Q: The target is the bacterial DNA-directed RNA polymerase subunit omega: MVCLDEVTPVIKPTLEELLDQVENKYALVIATAKRARQVKDGSLPMVDIDSANPVTVALEEIATGKIRVEE

The starting design is a 93-residue minibinder: SKRNKMLSLLNGVIEASGDPKIKNEAPGFMMLANILMDALEMVGDEKLADKILKRLDALRDKARGKSASEVADLIDDWFEEAGEMVKEVHKNQ

A model of the two together, with the target as the first chain:
Amino acid sequence: MVCLDEVTPVIKPTLEELLDQVENKYALVIATAKRARQVKDGSLPMVDIDSANPVTVALEEIATGKIRVEE
Amino acid sequence: SKRNKMLSLLNGVIEASGDPKIKNEAPGFMMLANILMDALEMVGDEKLADKILKRLDALRDKARGKSASEVADLIDDWFEEAGEMVKEVHKNQ
Repeated sequence: MVCLDEVTPVIKPTLEELLDQVENKYALVIATAKRARQVKDGSLPMVDIDSANPVTVALEEIATGKIRVEE
Repeated sequence: SKRNKMLSLLNGVIEASGDPKIKNEAPGFMMLANILMDALEMVGDEKLADKILKRLDALRDKARGKSASEVADLIDDWFEEAGEMVKEVHKNQ
């Protein structure tokens, strides 16, 4: 018997998806905050999502590979 | 647990705002806070974790009466500062 999550609402990238793009959690926290500040300061989001919150935008950008995170 | 304290304090900052729109963004903030706590636990510096929590608690007064955009700015700044502090401590280990 297999217990699966058949449908998960599309809300946030998972931590696993984020760590596929970023080497470690330290870099992830910093990259997310820095990109969120850029979006807040007027940079155009690179993803098409319903959230206007810069942190939410930054997380999606990182998860989808739109932002290159060094380190 | 410090994780529960961080999430509680962050919720307190969000609720201190008079603008309910900030609550729409709470899931993203909570996710990043969990990631930050994971990083703090990996570093293992209890005093650093306490310092970061103290700074978050201090944001509640600053958030009082602010718009959702202003509160998001305060929280974003706190995340950046905390991330840099954790990175610096990790580098010295």

How does it sit?

A: Its second helix lays Leu32 and Ile35 against target Val29 and nearby residues. Its fourth helix pairs Asp73 with target Lys40, and Asp77 with target Arg37 and Lys40. All structures and binding effects here are computed, not measured.

Q: Does p.Glu25Tyr/p.Leu32Asn/p.Gly83Val improve binding?

A: No, predicted binding worsens. Binder Leu32 originally rests on target Val29 and Thr32, where polar asparagine may fit poorly. The variant has no reliable pose, so the cause stays uncertain.

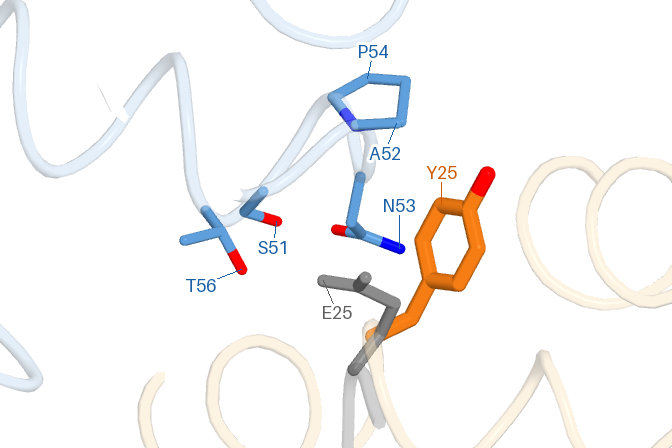
p.Glu25Tyr is overlaid on the earlier pose near target Asn53 and Thr56, with the old side chain gray, the new orange and target residues blue. These views use one predicted model apiece and draw its polar contacts as dashes; only those that persist from model to model count as bonds in the text.

Q: How would you classify p.Phe29His/p.Asp77Phe?

A: As affinity-reducing, by prediction. Binder Phe29 had touched target Val55, and phenylalanine cannot keep Asp77's salt bridges. Either change could matter, but the new placement is uncertain.

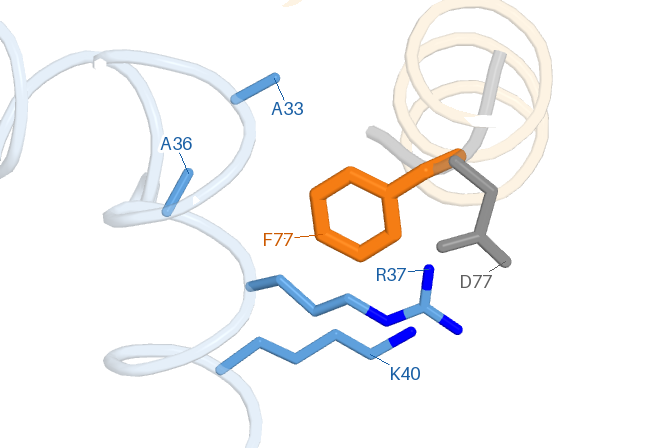
p.Asp77Phe is shown near target Arg37 and Lys40.

Q: If built, would p.Pro27Lys/p.Glu80Gln/p.Gly83Asp beat the current lead?

A: It would probably fall short. Binder Pro27 has no steady target contact, and Glu80 and Gly83 only graze the surface. Aspartate may be unwelcome beside nonpolar target Val29 and Ile30, though no dependable pose confirms this.

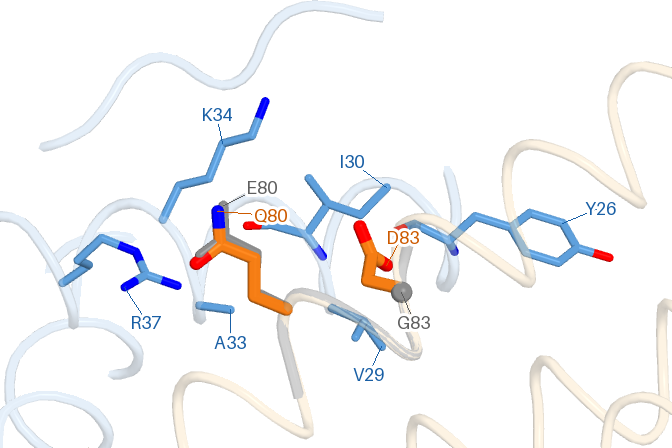
p.Gly83Asp/p.Glu80Gln is overlaid on the earlier pose near target Val29, Ile30 and Arg37.

Q: Is p.Phe29Ala/p.Glu80Asp tolerated without loss of affinity?

A: No, predicted affinity drops. Both side chains shorten, possibly costing Phe29's contact with target Val55, but the variant cannot be placed confidently.

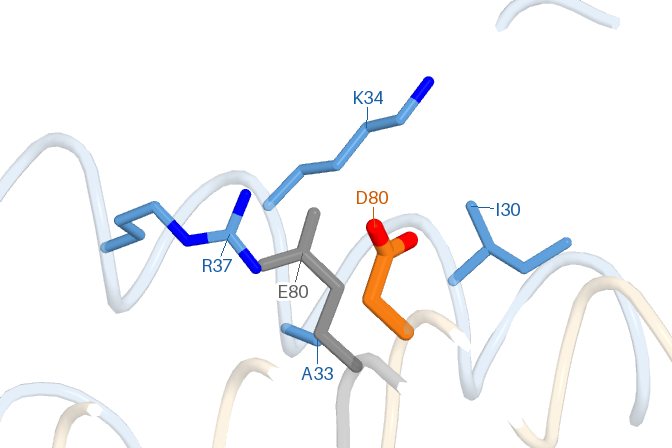
p.Glu80Asp is shown near target Lys34 and Arg37.

Q: Does p.Phe29Trp/p.Asp76Lys/p.Glu80Asp reduce affinity?

A: Yes, in the prediction. Binder Asp76 lies near target Lys40, so lysine might be repelled. With the pose unresolved, that remains a guess.

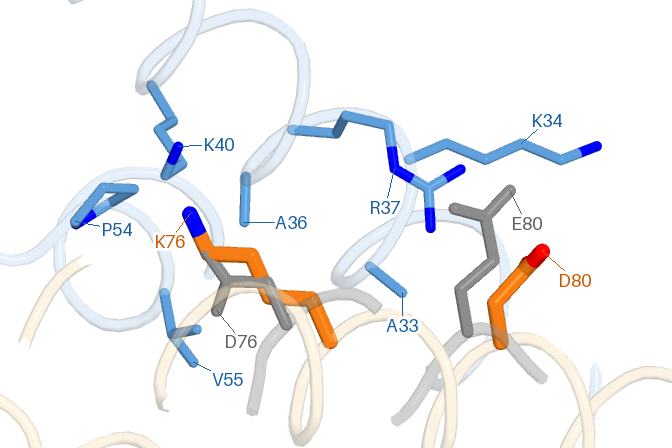
p.Asp76Lys/p.Glu80Asp is shown near target Arg37, Lys40 and Val55.

Q: Does p.Gly83Glu alone improve binding?

A: No, modelled binding worsens, and no clear pose emerges. Glycine skims target Val29 and Ile30, suggesting little room for a long, charged side chain.

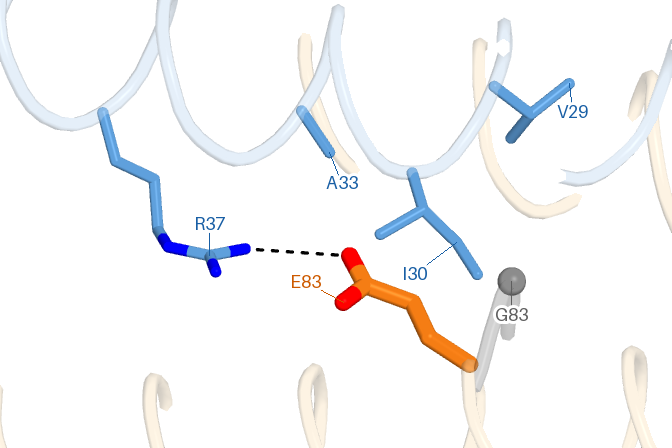
p.Gly83Glu is shown near target Val29 and Ile30.

Q: Is p.Glu80Tyr enhancing, reducing or neutral?

A: It is predicted to be neutral. Tyrosine leans on target Arg37, which glutamate only brushed, but brings no evident benefit. The starting design remains the current lead.

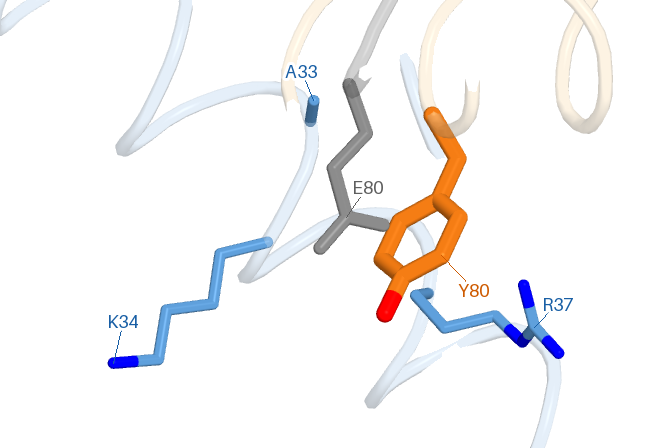
p.Glu80Tyr is shown near target Ala33, Lys34 and Arg37.

Q: Would p.Glu25Tyr alone beat the current lead?

A: Most likely, by a large predicted margin, and it carries forward. Glutamate's hydrogen bond to target Thr56 gives way to packing on target Pro54 and a backbone hydrogen bond to target Asn53. Aromatic rings sit well against proline, which may explain the gain. The first round's companion edits apparently masked it.

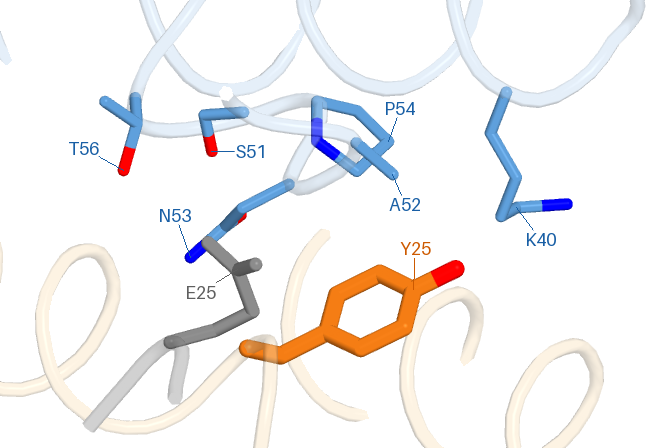
p.Glu25Tyr is shown near target Asn53, Pro54 and Thr56.

Q: Is p.Ser69Asp/p.Asp76Phe tolerated?

A: Yes, predicted affinity even improves, so both stay. Where Asp76 hardly touched, Phe76 covers target Ala33, Ala36, Arg37, Lys40 and Val55, plausibly burying their nonpolar portions. Binder Asp69 replaces serine's hydrogen bond to target Lys40 with a salt bridge. This round cannot divide the credit.

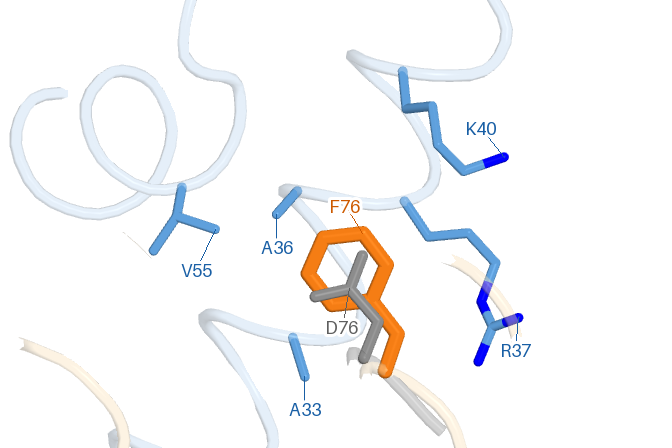
p.Asp76Phe is shown near target Ala33, Ala36, Arg37, Lys40 and Val55.

Q: Does p.Asp69Gln reduce affinity?

A: No, computed affinity holds about level. Glutamine trades the salt bridge to target Lys40 for a hydrogen bond and packing, perhaps also easing repulsion from target Asp41. The current lead keeps Asp69.

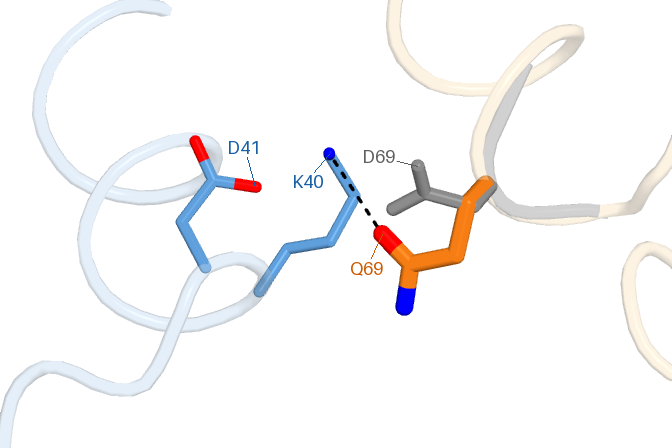
p.Asp69Gln is shown near target Lys40 and Asp41.

Q: Does p.Phe29Tyr/p.Met31Arg/p.Leu36Ile improve binding?

A: Yes, by prediction, and all three carry forward. Binder Met31 touched target Leu15 and Leu59; arginine keeps Leu59, reaches target Ile11 and hydrogen-bonds to target Pro13's backbone. Binder Ile36 settles more firmly on target Val29, while Tyr29 eases off target Val55. The added contacts may outweigh that loss, though no edit is isolated.

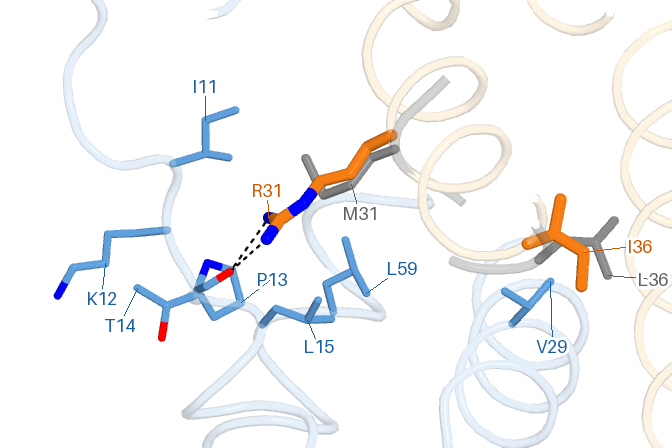
p.Met31Arg/p.Leu36Ile is shown near target Ile11, Pro13, Val29 and Leu59.

Q: How would you classify p.Arg31Met/p.Leu32Phe/p.Asp73Thr?

A: As strongly affinity-reducing, by prediction. Methionine gives up target Ile11 and Pro13, and threonine swaps salt bridges to target Arg37 and Lys40 for a hydrogen bond to the latter. Binder Phe32 adds target Ala33, but Asp38 loses target Lys25. The lost polar contacts may together explain the drop.

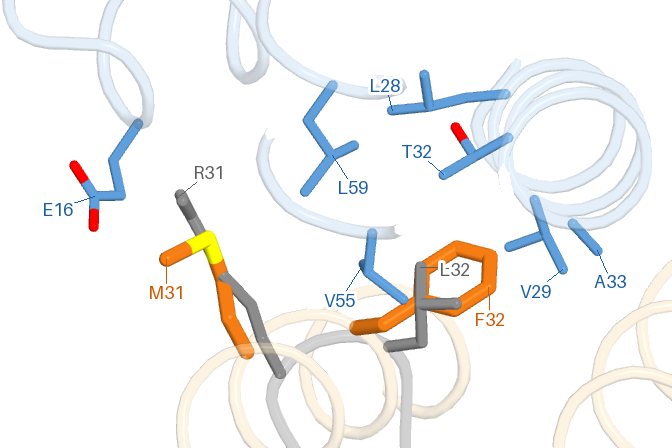
p.Leu32Phe/p.Arg31Met is shown near target Val29, Ala33 and Leu59.

Q: Would p.Ala39Asn/p.Phe76Tyr outdo the current lead?

A: No, it is expected to bind worse. Binder Asn39 adds hydrogen bonds to the backbone of target Lys25 and Tyr26, and Tyr76 keeps phenylalanine's contacts. However, binder Ile35 loses target Leu15, and Met42 loses target Tyr26. Those losses, or burying a hydroxyl, might be responsible.

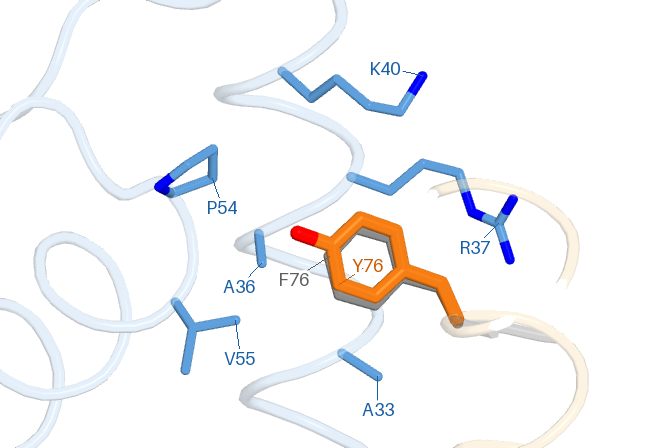
p.Phe76Tyr is shown near target Ala33, Ala36 and Val55.

Q: Is p.Tyr25Phe/p.Ala39Gln/p.Asp69Tyr tolerated?

A: Yes, with predicted affinity about unchanged, so the current lead stands. Binder Phe25 still meets target Pro54, suggesting the ring matters more than the hydroxyl. Binder Gln39 gains hydrogen bonds to the backbone of target Lys25 and Tyr26, while Tyr69 rests on target Lys40 without the salt bridge.

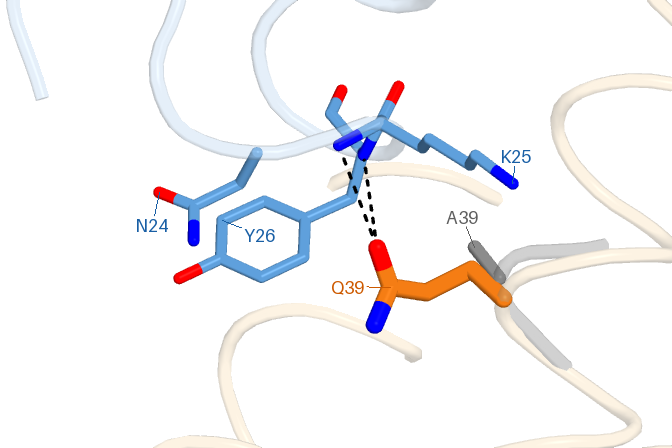
p.Ala39Gln is shown near target Lys25 and Tyr26.

Q: Does p.Ala39Ser/p.Gly83Ala reduce affinity?

A: Yes, computed affinity falls. Binder Ser39 keeps target Tyr26, and Ala83 presses on target Val29 and Ile30, but Ile35 loses some packing and Asp38 its salt bridge. Even a methyl at binder position 83 may nudge the helices out of place, though serine could contribute.

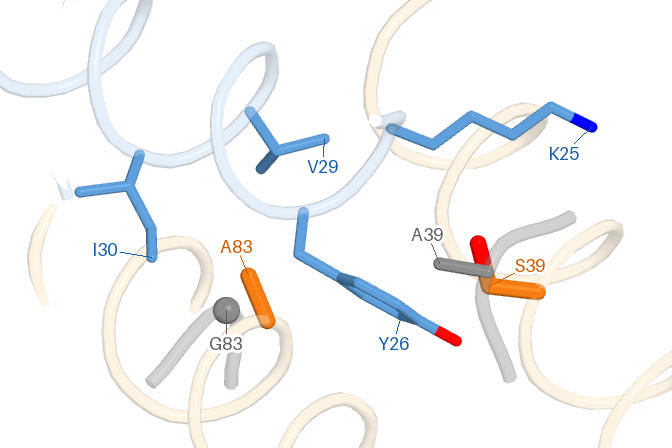
p.Gly83Ala/p.Ala39Ser is shown near target Tyr26, Val29 and Ile30.

Q: Does p.Ile35Thr/p.Phe79Asn improve binding?

A: No, predicted binding is far worse. Binder Ile35 spans target Leu15, Lys25, Leu28 and Val29, whereas threonine keeps only Val29. Binder position 79 shifts from target Val29 to Ala33, and Arg31 loses its loop contacts. Smaller, polar side chains probably hollow out the hydrophobic centre.

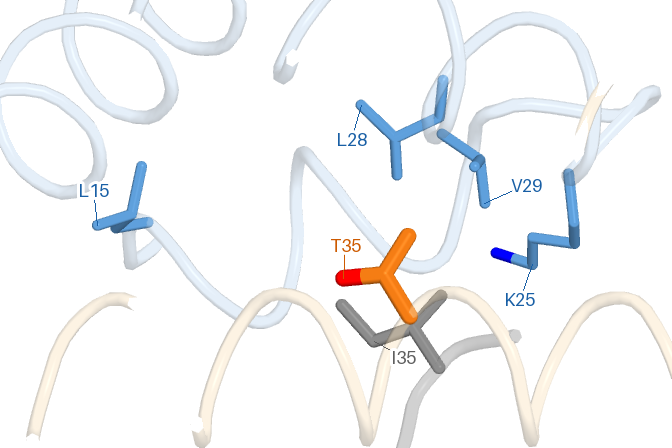
p.Ile35Thr is shown near target Leu15, Lys25, Leu28 and Val29.

Q: Which design comes out best?

A: The one carrying p.Glu25Tyr/p.Phe29Tyr/p.Met31Arg/p.Leu36Ile/p.Ser69Asp/p.Asp76Phe, with a confidently modelled interface and far better predicted binding than the start: SKRNKMLSLLNGVIEASGDPKIKNYAPGYMRLANIIMDALEMVGDEKLADKILKRLDALRDKARGKSADEVADLIFDWFEEAGEMVKEVHKNQ

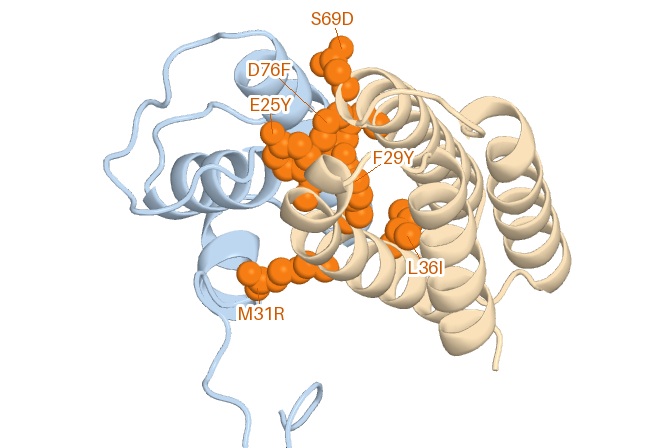
The final complex shows the target in pale blue and the binder in pale orange, with side chains changed from the start as orange spheres.

Q: What does this target want from a binder?

A: The predictions most clearly favor an aromatic ring at binder position 25, against target Pro54. Grouped edits also support hydrophobic Leu32, Ile35, Ile36 and Phe79 around target Val29, Phe76 over target Ala33 and Ala36, and Arg31 reaching the target's Pro13 loop. Acidic binder residues at 38, 73 and 77 complement target Lys25, Arg37 and Lys40, while binder position 69 is permissive.

The predictions also favor keeping binder Gly83 and avoiding small polar replacements in the hydrophobic centre. Extra hydrogen bonds from binder position 39 bring no predicted gain in the combinations tried.